Substitutions in a nanobody against a bacterial Tram-like protein

Target, a bacterial Tram-like protein: MDLSEFTKKRNFSCVLSGENLIFSYVGKSRFVLKDAVFLEHLCLDILEKYNIKNVNFSFVSHSALCSKAKAYLQMKGFSINASM

Starting nanobody, numbered sequentially along its chain: QVQLVESGGGLVQAGGSLRLSCAASGFIPRIIGMGWYRQAPGKQRELVAAINNNGNTGYADFVKGRFTISRGNAKNTVYLQMNSLSVEDTAVYYCATTVIYPGQTHTEDYWGQGTQVTVSS

Predicted structure:
């Protein structure tokens, strides 16, 4: 999925696989709460733009994931896969 | 609409324990996340613990293993077991849910009215 119309950030990617909307993050710095809030809004913007319904959210961080950021995404319904 | 009712707050001495409960009622769409926030006087509301549909949990760093979030068997109830409480845990605790309605492309958040937890030294 091309994210260029939603963000200029290059360290996020997104694929729709069946009923799963899967986000990935690859960055040098730890994924913190601010990044989780951004990811949530990015997810909602994608759902609205493409009228996507009835999907599950997943997030894969290839960088260290702050515990507060992890908890925030779980509150927002993301399944978190912290491995590569 | 989803209505959230918290219970289990109160006054407890430092080192003590409390168990918070939150029940969701009304027309309940797909709940995709449940959790607890807290707000102390003069502070911003902060996430304490969350649990997703798969039962995966997450905690803020200040929890330090003292609290445990869990869901009831009916999946419309969430609990927070709080052990080894200190005065820094004094706050109003809010239950929250994130839901998605069938056929919608957005999520909605629902909040309880809050339950006071007061830890005396």

All structures and binding effects described here are computed predictions, and none has been measured.

Design 1. The substitution N56→D in the nanobody's CDR2 is predicted to stabilize the complex relative to the start. Asparagine and aspartate both make only glancing contact with target Q74. The change adds a negative charge while keeping nearly the same shape, but the contacts do not explain the gain. This design becomes the running best.

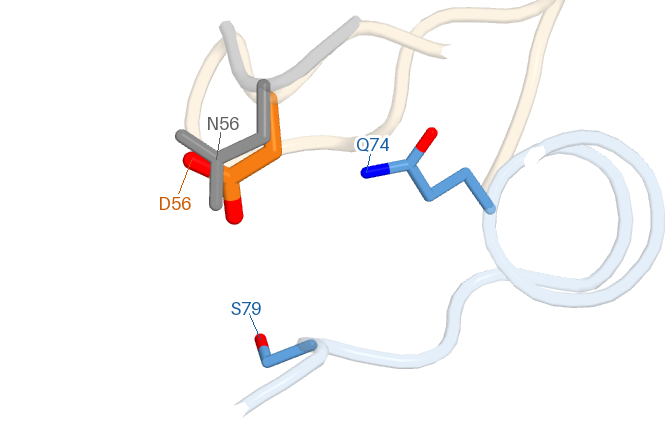
N56→D near target Q74 and S79, with the old side chain in gray, the new one in orange and target residues in blue. These views use one predicted model apiece and draw its polar contacts as dashes; a bond that most other predictions lack is treated as absent in the text.

Design 2. With I32→L in CDR1, the design comes out ahead in the prediction. Isoleucine rests against target K76 and G77, whereas leucine brushes a wider patch made of F57, Q74, M75, K76 and G77. Nearby, binder T98 trades its hydrogen bond to the target M75 backbone for one to K76, and binder A50 loses its packing against Q74. Moving the side-chain branch farther from the backbone may let this region settle more comfortably against the end of the target helix. L32 is carried forward with D56.

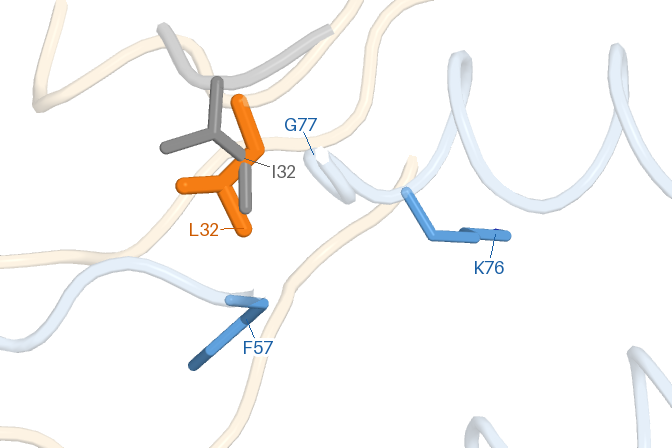
I32→L beside target F57, K76 and G77.

Design 3. H106→R in CDR3 leaves the prediction about level with the running best. Histidine grazes target L44, and arginine grazes both L44 and E48. Arginine could in principle pair with that glutamate, but no salt bridge appears, which may be why the added charge brings nothing. H106 stays.

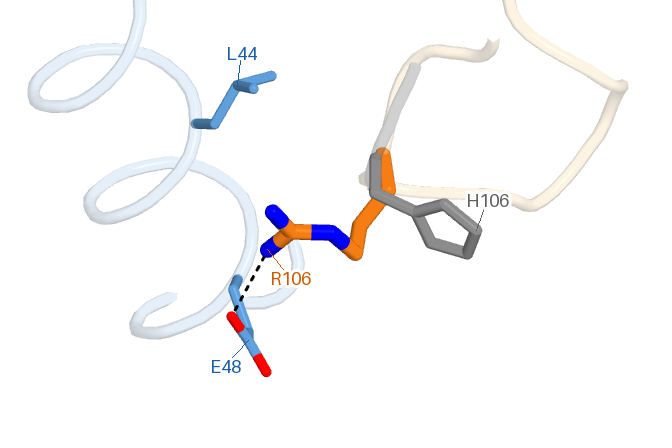
H106→R with target L44 and E48.

Design 4. For T105→M in CDR3, the predicted effect is strongly negative. Threonine sits against target L47, N51 and K53, where a helix gives way to a loop. Methionine keeps these partners and adds E48. However, the backbone of binder G103 loses its hydrogen bond to target K53, and binder L47 loses its packing against target Y72. The longer side chain seems to gain its contact by disturbing the fit elsewhere, and it is not kept.

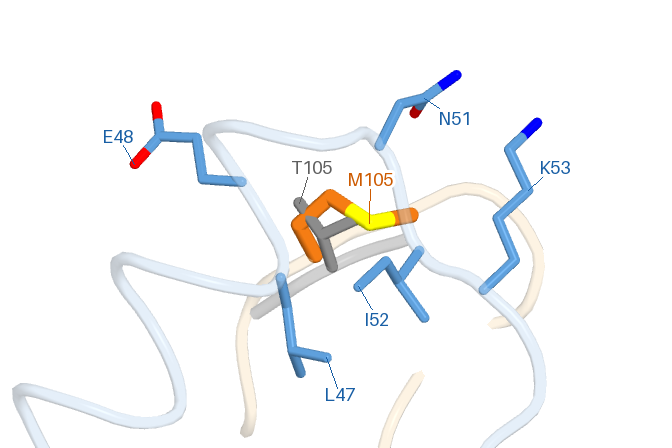
T105→M among target L47, E48, N51, I52 and K53.

Design 5. T105→L is predicted to destabilize the complex greatly. Leucine still lies against target N51 and K53 but gives up threonine's packing with target L47. The hydrogen bonds from binder G103 to target K53 and from binder R30 to the target V55 backbone also disappear. Extra hydrophobic bulk appears poorly suited to this partly polar site, so T105 remains.

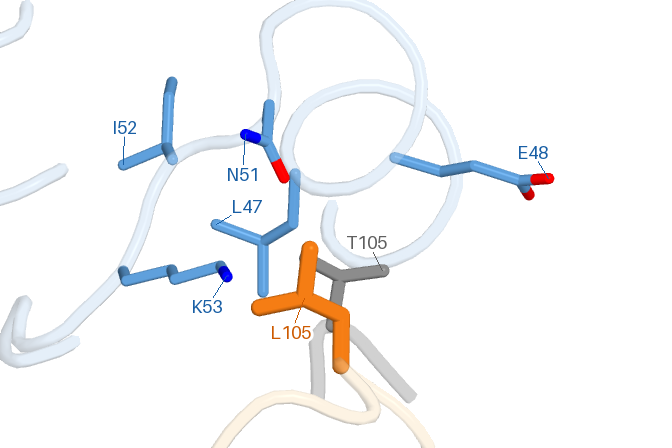
T105→L among target L47, E48, N51, I52 and K53.

Design 6. G58→W in CDR2 puts the design far behind in the prediction. In the running best, the glycine backbone forms a hydrogen bond with target Q74. With tryptophan, the nanobody cannot be placed reliably on the target, so the new contacts are uncertain. Glycine probably allows a close approach to the target helix that a large ring obstructs. G58 is retained.

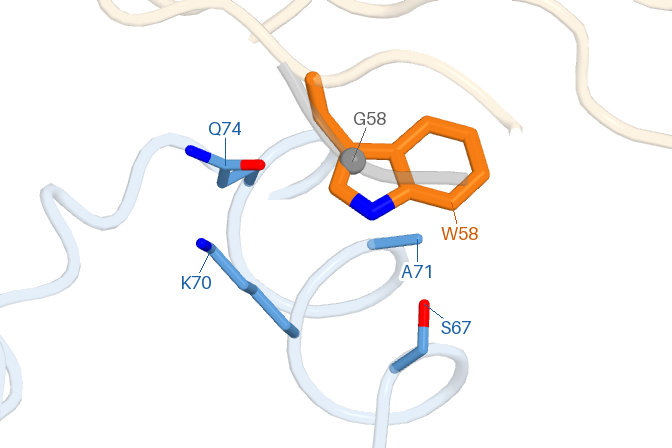
G58→W with target S67, K70, A71 and Q74.

Design 7. The predicted effect of N54→H in CDR2 is roughly neutral. Asparagine forms a hydrogen bond with target S79, while histidine only skims that residue. A hydrogen bond can be worth little when water is an equally good partner, and that may be the case here. The running best is unchanged.

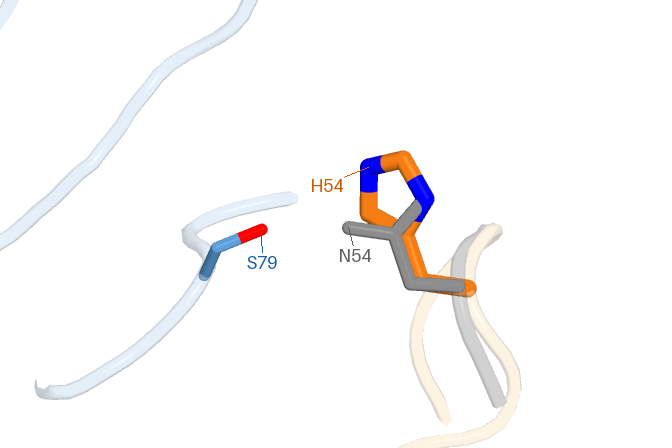
N54→H next to target S79.

Design 8. With N54→I, the predicted stability of the complex is about the same. The isoleucine side chain cannot form the hydrogen bond to target S79 and makes only light contact with it. Since an amide, an imidazole and a hydrocarbon perform alike, binder position 54 seems to contribute little. N54 stays.

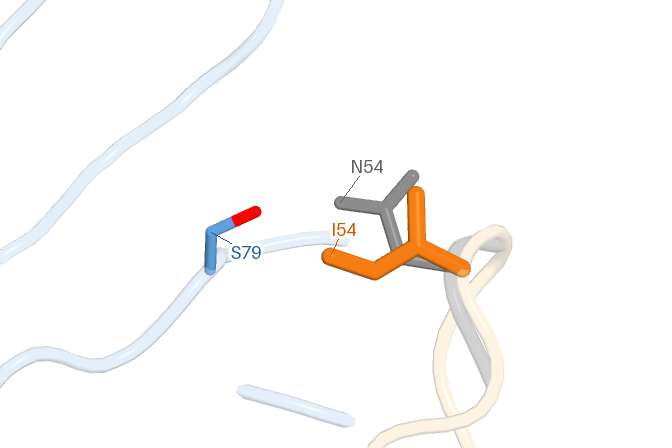
N54→I next to target S79.

Design 9. T105→Y comes out behind the running best in the prediction. Tyrosine keeps threonine's contacts with target L47, N51 and K53, reaches E48 and forms a hydrogen bond with N51. Elsewhere, binder L32 settles against target K76, and the backbones of binder G33 and target M75 form a hydrogen bond. Yet the bond between binder G103 and target K53 is lost. The new contacts apparently do not repay the cost of accommodating the ring, and threonine is kept.

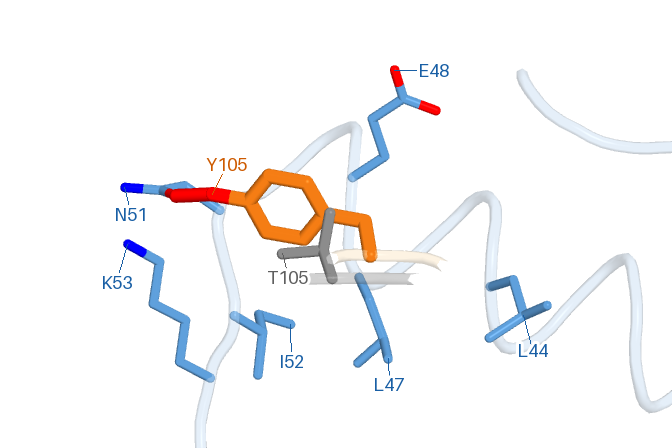
T105→Y among target L44, L47, E48, N51, I52 and K53.

Design 10. T105→Q has a negative predicted effect. Glutamine lies against target L47 and E48 and forms a hydrogen bond with N51, but lacks threonine's packing against N51 and K53. Binder L32 again gains packing against target K76. The G103 bond survives here, so its loss cannot explain every result at position 105. All four replacements are larger than threonine and lack its branch at the β-carbon, which suggests that the site prefers a compact shape. A hydrogen bond to target N51 may soften the penalty for tyrosine and glutamine. T105 remains.

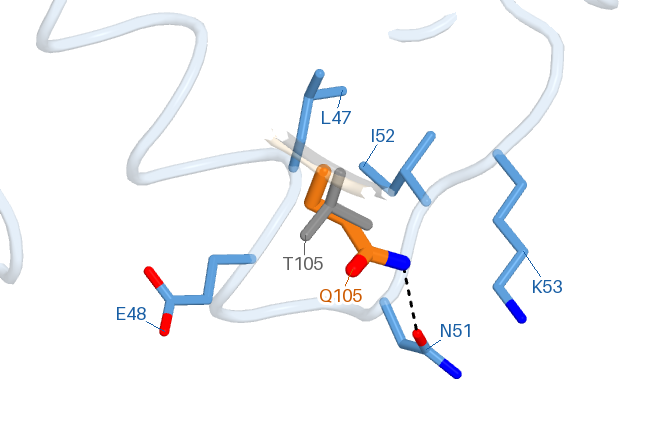
T105→Q among target L47, E48, N51, I52 and K53.

Design 11. A50→I in CDR2 is predicted to destabilize the complex severely. Alanine's methyl group fits against target A71 and M75 on the helix face. Isoleucine also reaches Q74, and binder L32 gains packing against target K76. The losses are widespread, however: the hydrogen bond from the binder T57 backbone to target Q74, the bond from binder R30 to the target V55 backbone, and the packing of binder L47 against target Y72. The larger side chain may act as a wedge between the proteins. A50 is retained.

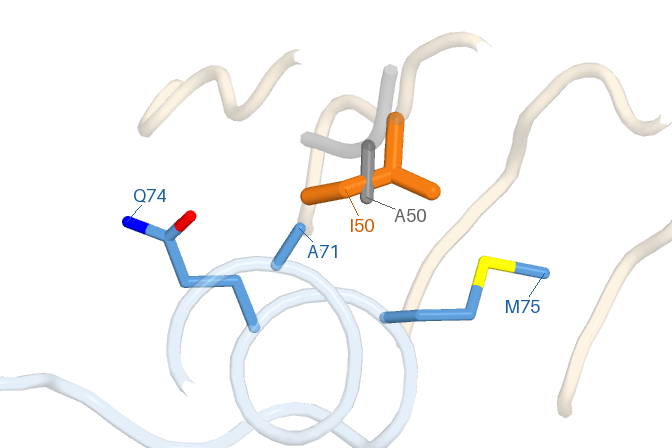
A50→I facing target A71, Q74 and M75.

Design 12. With R30→M in CDR1, the design falls behind in the prediction. Arginine donates a hydrogen bond to the backbone of target V55, whereas methionine finds no lasting contact with the target. Methionine is also long and flexible, so the missing feature is probably arginine's polar, charged tip. R30 stays.

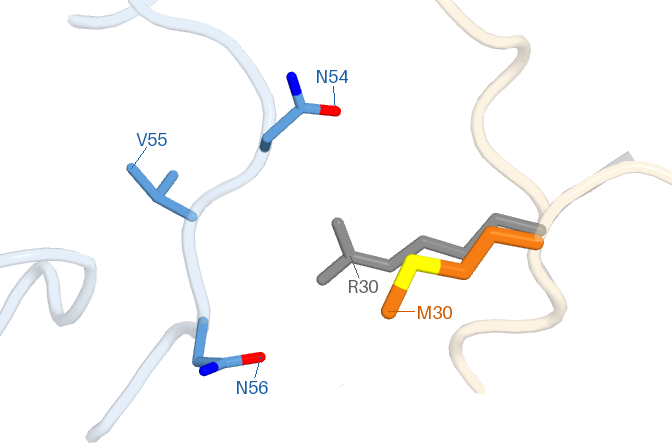
R30→M near target N54, V55 and N56.

Design 13. The predicted effect of G35→I in CDR1 is large and negative. Glycine makes only faint contact with target M75, and the isoleucine variant yields no dependable binding arrangement. Faint contact need not mean spare room: the absence of a side chain here may be what leaves space for the target's methionine. The substitution is dropped.

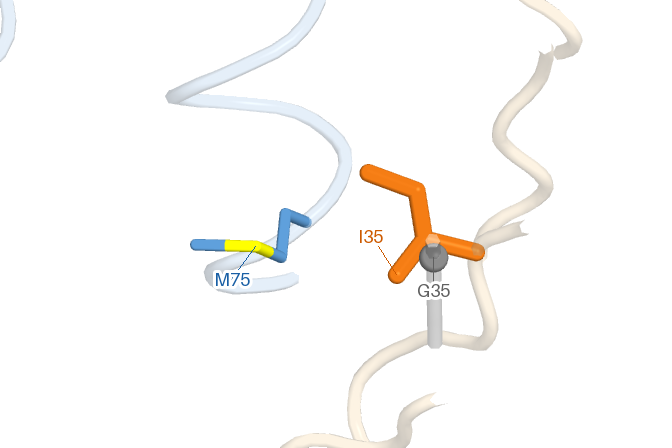
G35→I beside target M75.

Design 14. N52→H in CDR2 is predicted to stabilize the complex greatly. Asparagine rests against target Q74 and forms a hydrogen bond with the F78 backbone. Histidine lies along Q74, G77, F78 and S79 and forms hydrogen bonds with the backbone at G77 and S79. Its flat ring, with nitrogens that can donate or accept, seems well matched to the loop that follows the target helix. The gain comes despite the loss of hydrogen bonds from binder N54 to target S79 and from binder T98 to target K76, and despite binder D109 now lying near the similarly charged target E40. H52 joins L32 and D56 in the running best.

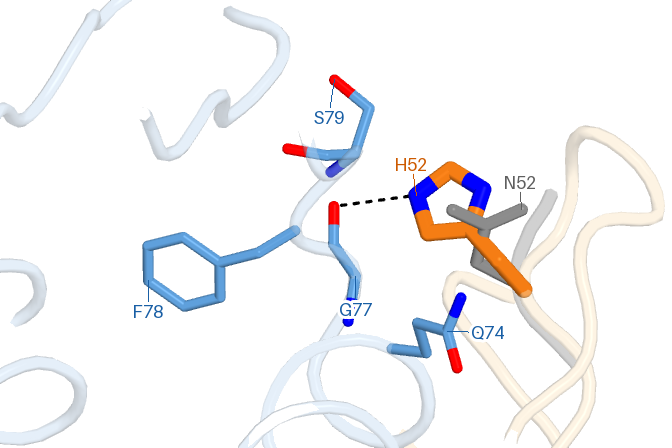
N52→H with target Q74, G77, F78 and S79.

Design 15. G35→W comes out far behind the new running best in the prediction. Where glycine just reaches target M75, tryptophan leaves the model without a trustworthy placement of the nanobody. Together with the isoleucine result, this suggests that position 35 has no room for bulk, whether aliphatic or aromatic. G35 is kept.

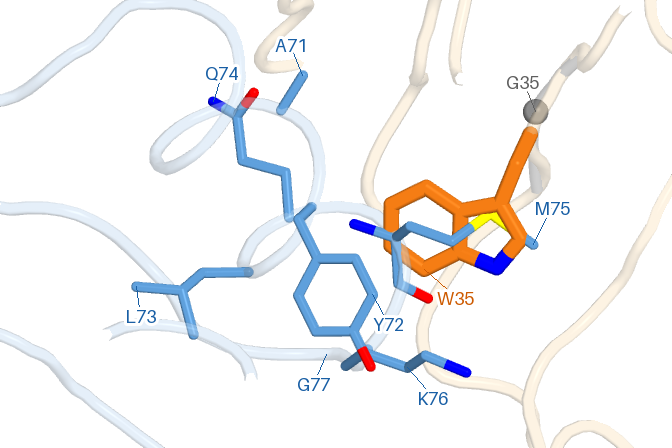
G35→W laid onto the earlier design's pose, with target residues A71 through G77.

Design 16. T57→P in CDR2 makes essentially no difference to the prediction. Both residues form a hydrogen bond with target Q74 through their backbone. Proline has no amide hydrogen but keeps its carbonyl oxygen, so the result fits a contact that depends on the main chain more than on the side chain. The running best keeps T57.

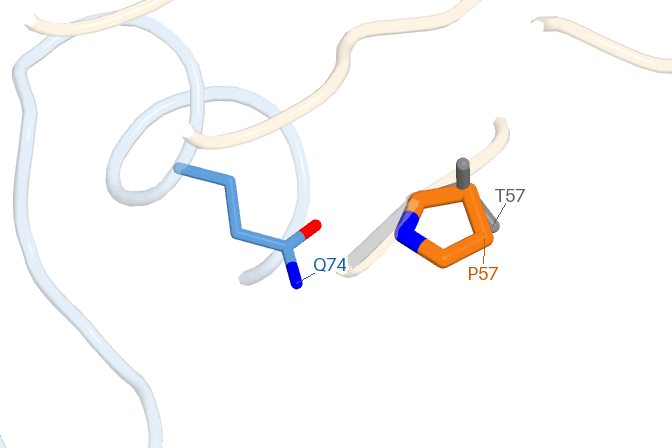
T57→P beside target Q74.

Design 17. G33→W in CDR1 has a strongly negative predicted effect. Glycine lightly contacts target Q74 and M75, while the tryptophan variant gives a complex too uncertain for its contacts to be read. As at position 35, a large side chain probably takes up space that the target helix needs. G33 stays.

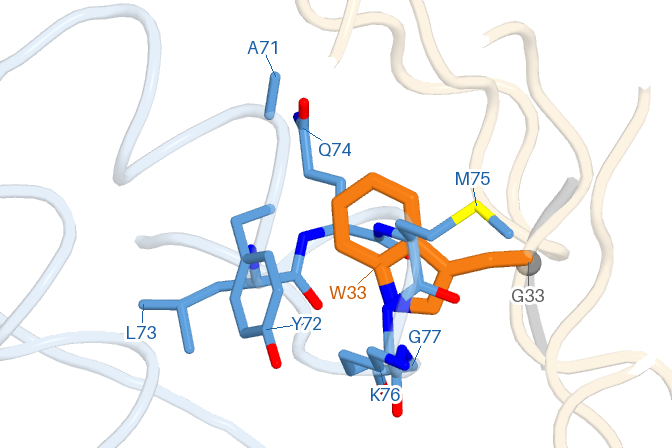
G33→W laid onto the earlier design's pose, with target residues A71 through G77.

The best overall is design 14, which carries I32→L, N52→H and N56→D. It comes out far ahead of the start in the prediction, and its interface is modelled with confidence.

Final sequence: QVQLVESGGGLVQAGGSLRLSCAASGFIPRILGMGWYRQAPGKQRELVAAIHNNGDTGYADFVKGRFTISRGNAKNTVYLQMNSLSVEDTAVYYCATTVIYPGQTHTEDYWGQGTQVTVSS

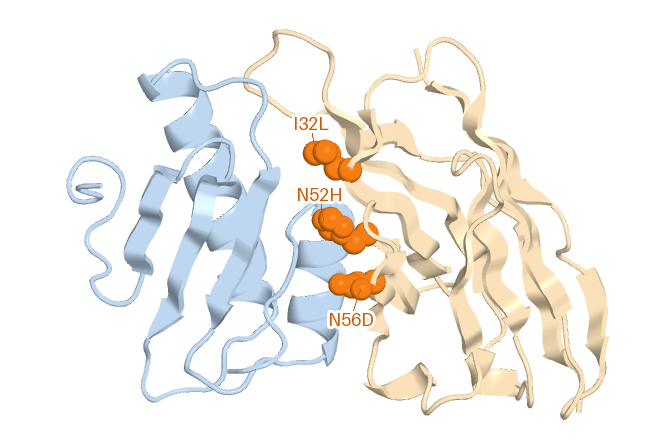
The whole final complex, with the target in pale blue, the binder in pale orange and the side chains that differ from the start as orange spheres.

Against this target, the predictions favor a binder that fits closely along the target's helix from S67 to K76 and the loop just beyond it. Histidine at binder position 52 gives the largest predicted gain, combining ring packing with hydrogen bonds to that loop's backbone. Small residues are favored facing the helix: glycine at binder positions 33, 35 and 58, and alanine at 50. The backbone at 57 and 58 holds target Q74. Leucine is preferred to isoleucine at 32 and aspartate to asparagine at 56, although both make only light contact.

Around target L47 to N56, the predictions favor a compact threonine at binder position 105 and a long hydrogen-bond donor, arginine, at 30, with the binder G103 backbone bonded to target K53. The final model also has salt bridges from binder E46 and D109 to target K68 and K76 respectively, and a hydrogen bond from binder D61 to target S67. Binder L47 lies against target A71 and Y72, and binder T98 against target K76. These supporting positions are not varied here, so their preferences are untested.

The substitutions tried at binder positions 54, 57 and 106 are tolerated without predicted benefit. What the predictions disfavor is removing the polar tip at 30 or adding bulk at 33, 35, 50, 58 or 105, even when the larger side chain touches more of the target.